Reading the interface between a nanobody and a Fusobacterium VirB8 domain protein

The starting design is a 119-residue nanobody that rests all three of its CDR loops on a helical surface of the target, a bacterial virulence protein VirB8 domain-containing protein from Fusobacterium. Every structure and binding outcome described here is computed rather than measured.

Target sequence: MGKDKNQKFSWKPSKPFSGNKGDFSIDNPFYDRMLSLSKSCRNWQMAFFIMALFQAGTLSAYFYLANKTKLVPYVIEIEKEKGNFYYSGRMDQVSYVADDSIIFAMLNDFVINTHSISLDKVFTYKKIKREYSFLSSEMKNKMNSDINNLNLEEKFKNKESVDVTVTSMLKNSEDIYQMNWTEKTYRNGSLVSTERKTGNFSVIQDKVNPNDIKVNPLGLIIKDYHITNDLSK

Starting nanobody: QVQLQESGGGLVQAGGSLRLSCAASGSSIEFYNTGWYRQAPGKLRELVAAISFNGSTKYADSVKGRFTISRDNAKNTVYLQMNSLKAEDTAVYYCNAKSAFSSSSPDYWGQGTQVTVSS

Predicted starting complex, target first:
């Protein structure tokens, strides 16, 4: 109140012949600035509330999506800091359906691990043994026969190794996967032969075997396979 | 080459228990199909229990539910836990191993351990 209290503040302007009616003074800069400031404060308040509502809406949508649509993307949490696997409490709540890319990755590893031969006997045996977790009982018997026919002990004696390169992978039908690979046999570091092979694999996803959880956490099972030599090239 | 040495045999009363051990040396038993056979006097050697290199087990019908085969790869040893023993279980028990990765590899046998079940 920097105004004189004795002054009768009425709509009698201090400039009675030049002022606007019903205004302090419509051409008065103070009125325009006051109205402008009031609008700016109101606009700023509205902008703040709108931003706050938008922010609250985005946070709510974010938490809603994070909570409702968050699939647990894993069957096993694998931690190998001390050479042990352990299972999180999420395992009993997760159903994960393997897609084709996961099946191709498993078959890629299967082909490489079962057909490559290292000069290290123990390493070769371990990687082959590991892949039995992906075989049905019937296919385990077939693989036993196939491995026995390789005469691995003779190859170790002769210092032969086999390097496997997967050249292509494709899906032929709903459950049938085709793998093509090249096997290069070396003796004493020199290339001795090259073979091209084609394998057709029937793959299903079955119930996870607790004894195989470290190797086959998704329960992927080869129900049938057939491997042929390609005579081309 | 693997050498097999059985132990843990002896005399036990019917209904008792024994655990046979087959200690392997020279090679890791991990890559072998292993098993226990028994031979009673005047009878043929018969399979009692087997454990494959991948951990699958198989039992003769006469011992199923009473005997348990197991393997400890760290100790390189195969075990046969025999419970609820009967007089008909009296035999010499042999440990057997055959390489899982070579068809040309011979079977390897231990010397045997006597198990006698008294009534």
């Amino acid at each position: 109140m920097g105004k004189d209290k004795n002054q009768k503040f009425s709509w009698k302007p201090s400039k009675p012949f030049s002022g606007n009616k019903g205004d302090f003074s419509i051409d008065n800069p103070f009125y325009d600035r006051m109205l402008s400031l009031s609008k700016s404060c109101r606009n700023w308040q509205m902008a703040f509330f709108i931003m706050a509502l938008f922010q609250a809406g985005t946070l709510s949508a974010y938490f809603y999506l994070a909570n409702k649509t968050k699939l647990v993307p894993y069957v096993i949490e694998i931690e190998k800091e001390k050479g042990n696997f352990y299972y999180s409490g999420r395992m009993d709540q997760v159903s994960y359906v393997a897609d084709d890319s996961i099946i191709f990755a498993m078959l890629n590893d299967f082909v490489i691990n079962t057909h490559s031969i290292s000069l290290d006997k123990v390493f070769t045996y371990k990687k082959i043994k590991r892949e039995y977790s992906f075989l049905s009982s019937e296919m385990k018997n077939k693989m036993n026969s196939d491995i026995n026919n390789l005469n691995l002990e003779e190859k170790f004696k002769n210092k032969e190794s086999v390097d496997v390169t997967v050249t292509s992978m494709l899906k032929n039908s709903e459950d049938i996967y085709q793998m093509n690979w090249t096997e290069k046999t070396y003796r004493n570091g020199s290339l001795v032969s090259t073979e091209r092979k084609t394998g057709n694999f029937s793959v299903i996803q079955d119930k996870v075997n607790p004894n195989d959880i470290k190797v086959n956490p998704l329960g992927l099972i080869i129900k049938d396979y057939h491997i042929t030599n390609d005579l081309s090239k | 080459q693997v050498q097999l040495q059985e132990s843990g045999g002896g005399l036990v009363q019917a209904g008792g228990s024994l655990r046979l051990s087959c200690a392997a040396s020279g090679s890791s038993i991990e890559f072998y199909n292993t098993g226990w056979y028994r031979q009673a006097p005047g009878k043929l050697r018969e399979l009692v229990a087997a454990i494959s290199f991948n951990g699958s087990t198989k039992y003769a019908d006469s011992v199923k539910g009473r005997f348990t085969i197991s393997r400890d790869n760290a100790k390189n040893t195969v075990y046969l836990q025999m419970n609820s023993l009967k007089a008909e279980d009296t035999a010499v028990y042999y440990c057997n191993a055959k390489s899982a990765f070579s068809s040309s590899s011979p079977d390897y046998w231990g010397q045997g351990t006597q198990v006698t079940v008294s009534s």

Residues are numbered sequentially along each chain, not by an antibody scheme. In CDR1, E30 forms a salt bridge with target K129, and F31 lies against target V122, Y125 and K126. In CDR2, F53 touches target K129 and Y132 and makes a backbone hydrogen bond to K129. In CDR3, F101 contacts target Y125, I128 and I147, while S103 meets target N148. Framework R71 sits near the similarly charged target K129.

Each trial edits the nanobody and is compared with the current lead, the best design up to that point.

Trial 1. CDR3 residue S103 rests against target N148. What does S103→P do?

Prediction: The edit is beneficial and is carried forward. Proline keeps the contact with N148, and the neighboring binder residue S102 gains a hydrogen bond to target E153. Proline restricts the backbone, so it may hold the loop in a shape that presents S102 to the glutamate.

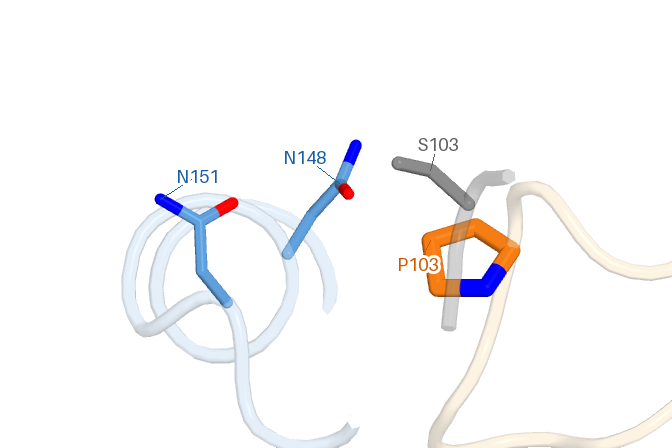
S103→P near target N148 and N151, with the old side chain in gray, the new one in orange and target residues in blue. Only one of the repeated predictions is pictured each time, with dashes for its possible hydrogen bonds; the discussion ignores those that don't recur across predictions.

Trial 2. F31 lies on target V122, Y125 and K126, and F101 now touches target Y125, I128, I147 and L152. What follows from making F31→P and F101→Y together?

Prediction: The pair is strongly deleterious, and the nanobody has no reliable modelled placement. One edit removes an aromatic ring and the other makes a ring more polar, but this trial cannot separate their effects.

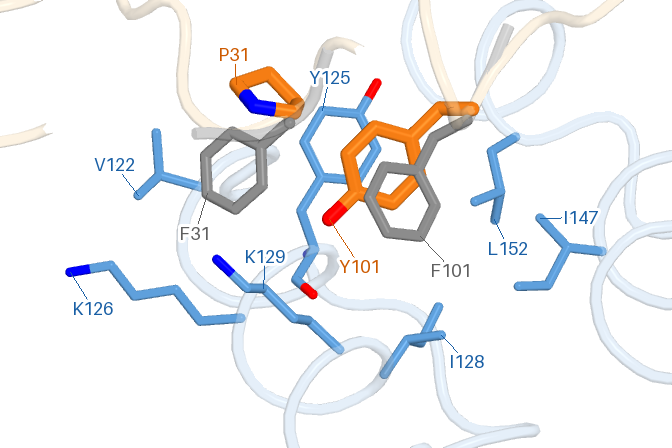
F31→P and F101→Y laid onto the earlier design's pose, near target V122, Y125, K126, I128 and I147.

Trial 3. With F31 left alone, how does F101→Y fare at the patch formed by target Y125, I128, I147 and L152?

Prediction: It greatly destabilizes the complex, again leaving the pose uncertain. Tyrosine adds only a hydroxyl, which is probably costly to accommodate among these largely nonpolar side chains. This edit is damaging without the proline, whose own effect remains unknown.

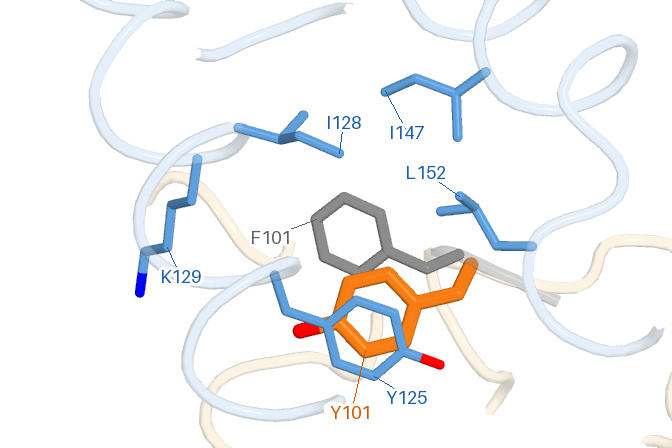
F101→Y laid onto the earlier design's pose, near target Y125, I128, I147 and L152.

Trial 4. What if the same CDR3 ring, set against target Y125, I128, I147 and L152, becomes an aliphatic side chain through F101→L?

Prediction: This is strongly deleterious, and no dependable pose emerges. Leucine is hydrophobic but smaller and branched, which suggests that the patch needs the size and flat shape of phenylalanine as well as its nonpolar character.

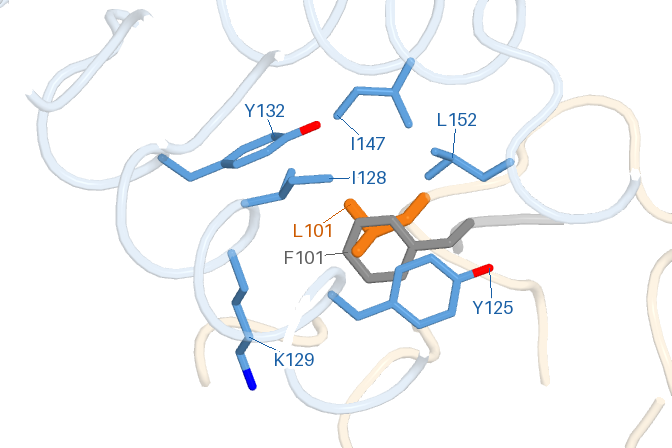
F101→L with target Y125, I128, Y132, I147 and L152.

Trial 5. N54 in CDR2 only grazes target Y132 and K140. What is the effect of N54→T?

Prediction: The edit greatly stabilizes the complex and joins the current lead. T54 now sits firmly against Y132. Threonine's methyl group probably offers the aromatic ring a better packing surface than the polar amide of asparagine did.

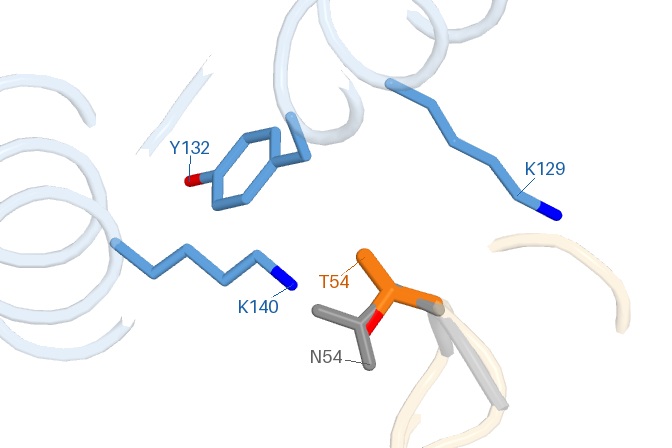
N54→T with target K129, Y132 and K140.

Trial 6. Next door, F53 lies against target K129 and Y132, with a backbone hydrogen bond to K129. How does the complex respond to F53→Y?

Prediction: It is severely destabilized, and the nanobody cannot be placed with confidence. Tyrosine has the same backbone groups, so the added hydroxyl is the likely cause, through crowding or burial without a partner. The uncertain pose cannot show which.

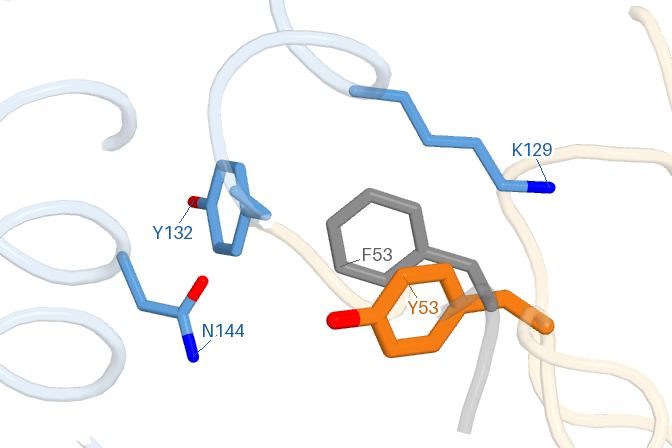
F53→Y with target K129, Y132 and N144.

Trial 7. In CDR1, E30 pairs with target K129, and F31 covers target V122, Y125 and K126. What comes of E30→L with F31→M?

Prediction: The combination is strongly deleterious and gives no trustworthy pose. Leucine cannot form a salt bridge, and methionine replaces a rigid ring with a flexible chain. Either change could matter, and their shares cannot be assigned here.

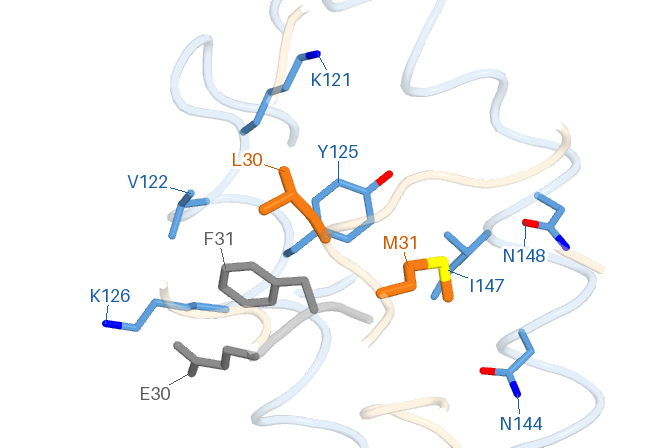
E30→L and F31→M, with target residues including V122, Y125 and K126.

Trial 8. F31 contacts target V122, Y125 and K126, while F53 contacts target K129 and Y132. What happens with F31→Y and F53→S?

Prediction: Together they greatly destabilize the complex, leaving its arrangement unresolved. Serine gives up most of the packing surface at position 53, and tyrosine adds polarity at position 31. Because they come together, this does not show how tyrosine alone would fare at 31.

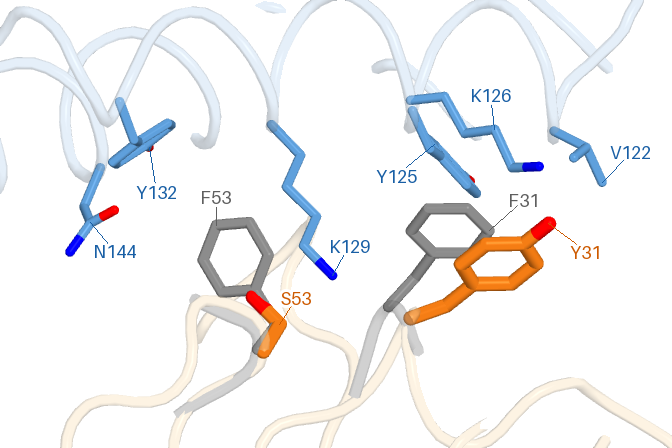
F31→Y and F53→S laid onto the earlier design's pose, near target V122, Y125, K126, K129 and Y132.

Trial 9. How does the single edit F31→Q affect the CDR1 contact with target V122, Y125 and K126?

Prediction: It is strongly deleterious, with no well-defined pose. Glutamine is flexible and polar, and probably cannot replace a broad ring lying over a valine, a tyrosine and the hydrocarbon part of a lysine.

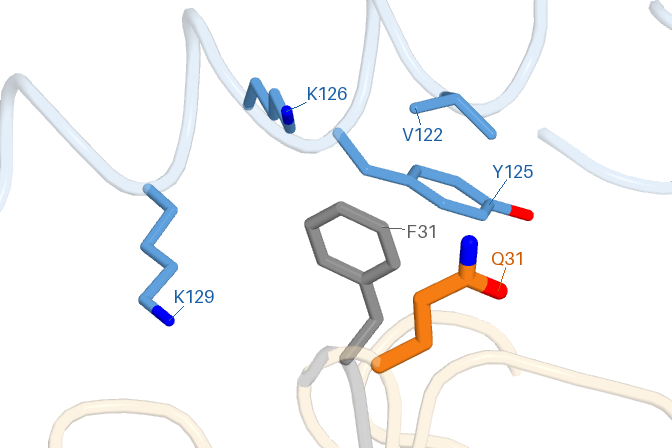
F31→Q laid onto the earlier design's pose, near target V122, Y125, K126 and K129.

Trial 10. S56 in CDR2 has no consistent contact with the target. What does S56→D change?

Prediction: The edit is beneficial and is kept, so the current lead carries P103, T54 and D56. The aspartate forms a salt bridge with target K140, and binder F31 also gains contact with target K129. The gain likely comes from giving a nearby lysine an oppositely charged partner, using a position that was contributing little.

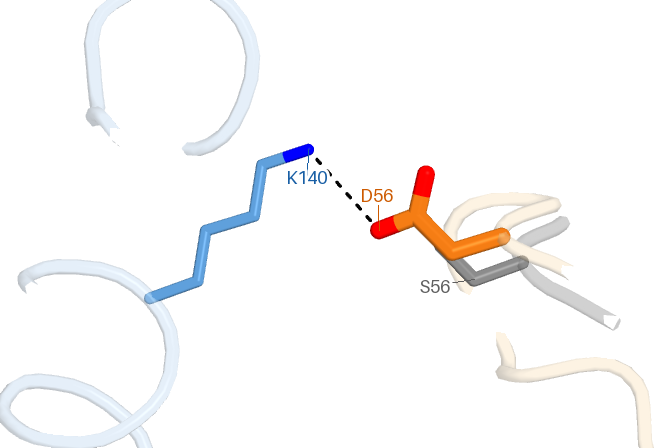
S56→D with target K140.

Trial 11. In this lead, F101 touches target Y125, I128 and I147. What does F101→Y do in this setting?

Prediction: It is deleterious, though less severely than before, and this time there is a pose to read. Y101 keeps those contacts, reaches L152 and hydrogen bonds to the backbone of Y125. Elsewhere, binder F31 loses contact with target K129, and binder S102 no longer packs against target E153. Accommodating the hydroxyl may disturb the surrounding fit by more than the new bond repays.

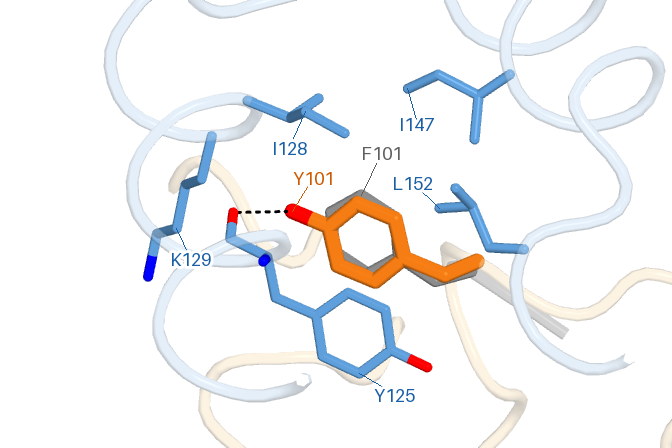
F101→Y with target Y125, I128, K129, I147 and L152.

Trial 12. How does a larger ring, introduced by F101→W, fare where phenylalanine meets target Y125, I128 and I147?

Prediction: The edit destabilizes the complex. W101 retains those neighbors, extends to target K129 and Y132, and hydrogen bonds to Y132. Binder E30 gains a backbone hydrogen bond to K129, but F31 comes away from target V122. The bulkier ring may nudge CDR1 out of its preferred seat, so a wider set of contacts need not mean a better fit.

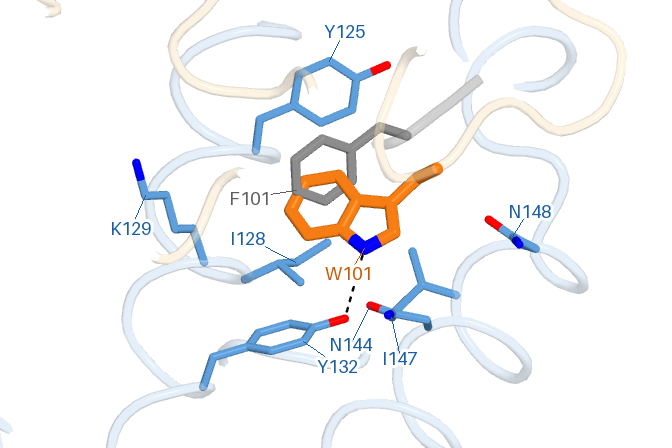
F101→W with target residues including Y125, I128, K129, Y132 and I147.

Trial 13. D56 pairs with target K140, and P103 rests on target N148. What results from restoring both serines with D56→S and P103→S?

Prediction: The double reversion is deleterious. S103 still touches N148, but the K140 salt bridge is gone, binder S102 loses its hydrogen bond and packing with target E153, and F31 loses target K129. This agrees with the separate gains in trials 1 and 10, although it does not say which reversion costs more.

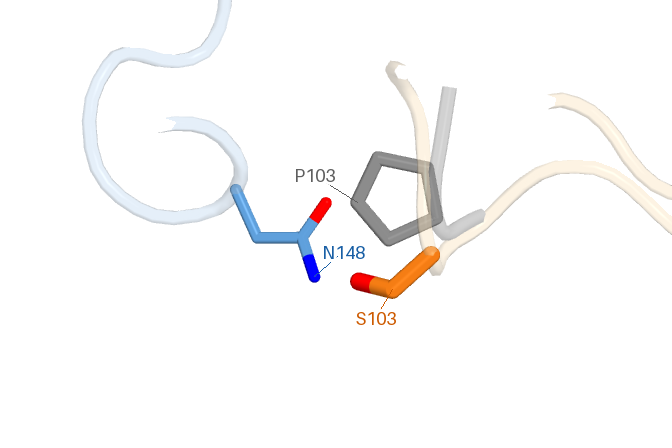
P103→S with target N148.

Trial 14. F31 now spans target V122, Y125, K126 and K129. What is the outcome of F31→N?

Prediction: It destabilizes the complex. N31 touches only Y125. Binder E30 trades its salt bridge with K129 for a backbone hydrogen bond, and binder R71 is no longer close to that lysine. The short polar side chain apparently leaves too much of the patch uncovered, and easing the like-charge approach does not compensate.

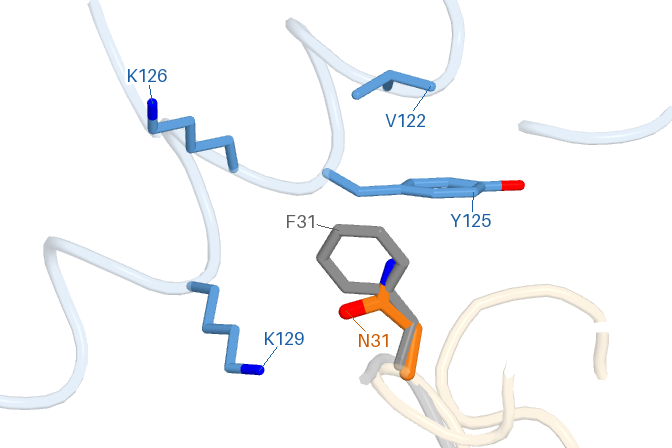
F31→N with target V122, Y125, K126 and K129.

Trial 15. At the same site over target V122, Y125, K126 and K129, what does F31→M do by itself?

Prediction: It is strongly deleterious. M31 keeps Y125, K126 and K129 but misses V122, suggesting that a flexible hydrophobic chain is a poor substitute for the ring. The contacts do not explain why methionine fares worse than asparagine, which touches less of the target.

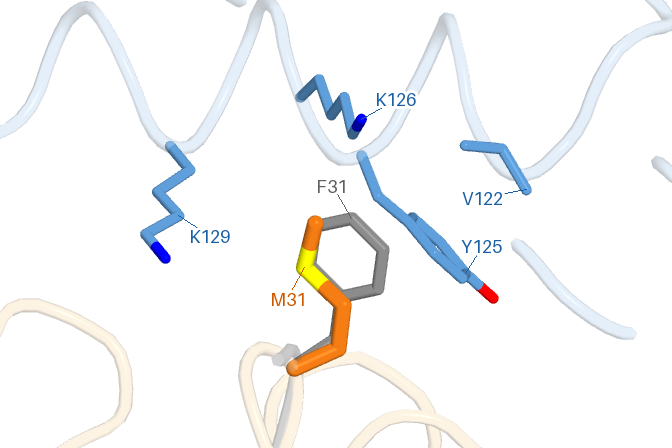
F31→M with target V122, Y125, K126 and K129.

Trial 16. Neither T34 in CDR1 nor S99 in CDR3 touches the target consistently. How do T34→V and S99→H fare together?

Prediction: The pair is beneficial, and both edits enter the current lead. H99 lies against target Y125, V34 makes no lasting target contact, and binder R71 is no longer near target K129. Added ring packing and reduced repulsion are plausible reasons, but valine could also help from within the nanobody, so neither edit can take the credit alone.

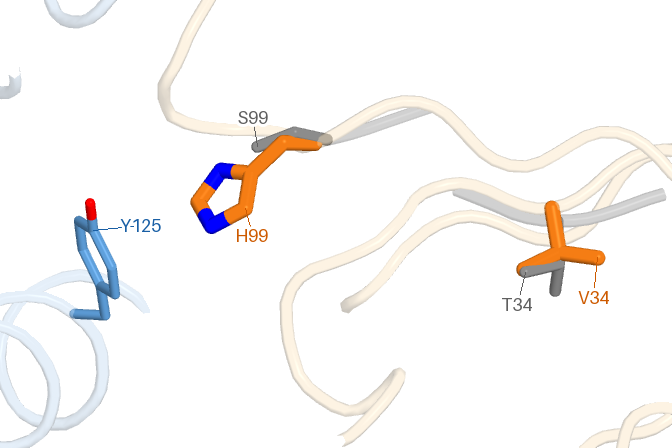
S99→H and T34→V, with target Y125.

Trial 17. S102 in CDR3 touches target E153 and hydrogen bonds to it. What is the effect of S102→I?

Prediction: The edit is about neutral, so the current lead keeps serine. I102 still touches E153, but the hydrogen bond is lost and the pose shifts. Packing by the larger side chain may offset the loss, though the shift makes that reading tentative.

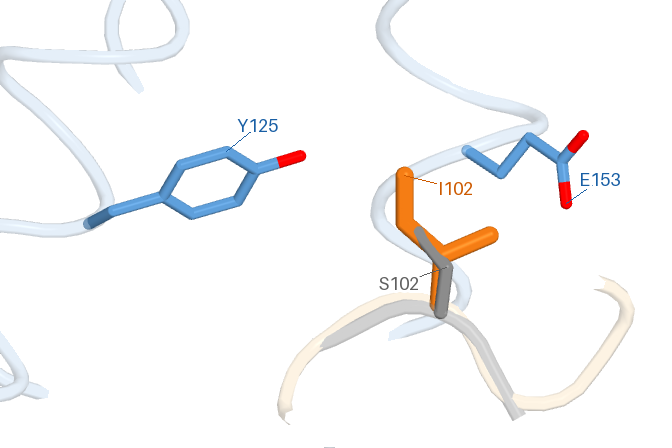
S102→I with target Y125 and E153.

The best design overall is the lead from trial 16, carrying T34→V, N54→T, S56→D, S99→H and S103→P. It is predicted to form a much more favorable complex than the starting nanobody, with a confidently modelled interface.

Final nanobody: QVQLQESGGGLVQAGGSLRLSCAASGSSIEFYNVGWYRQAPGKLRELVAAISFTGDTKYADSVKGRFTISRDNAKNTVYLQMNSLKAEDTAVYYCNAKHAFSPSSPDYWGQGTQVTVSS

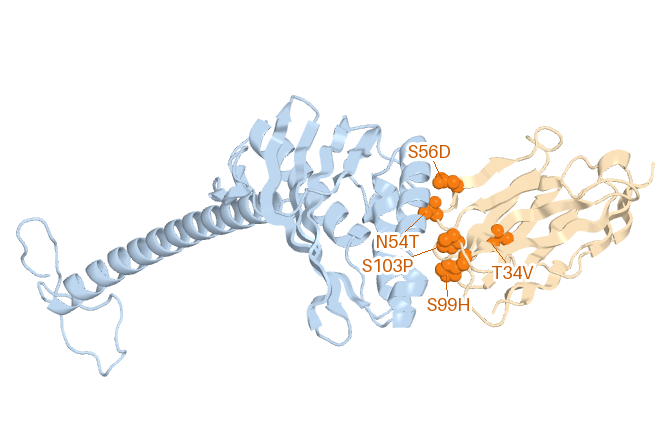
The whole final complex, with the target in pale blue, the binder in pale orange and side chains that differ from the start as orange spheres.

For this target, the predictions favor an interface built on three binder phenylalanines. F31 covers target V122, Y125, K126 and K129, F53 lies against target K129 and Y132, and F101 fits the nonpolar patch of target Y125, I128, I147 and L152. Every variant that replaces one of them is predicted to be worse.

Around these rings, the predictions favor threonine at binder position 54 to pack against target Y132, aspartate at 56 to pair with target K140, and proline at 103 beside target N148. H99, against target Y125, is favored in combination with V34. E30 keeps its salt bridge to target K129, although its value is never tested alone. Position 102 accepts either serine or isoleucine next to target E153.

The changes to avoid are smaller polar or flexible side chains at 31, an added hydroxyl at 53 or 101, and either leucine or tryptophan at 101, even when the replacement offers a new hydrogen bond. The predicted gains come from keeping the aromatic core and improving the lightly engaged positions around it.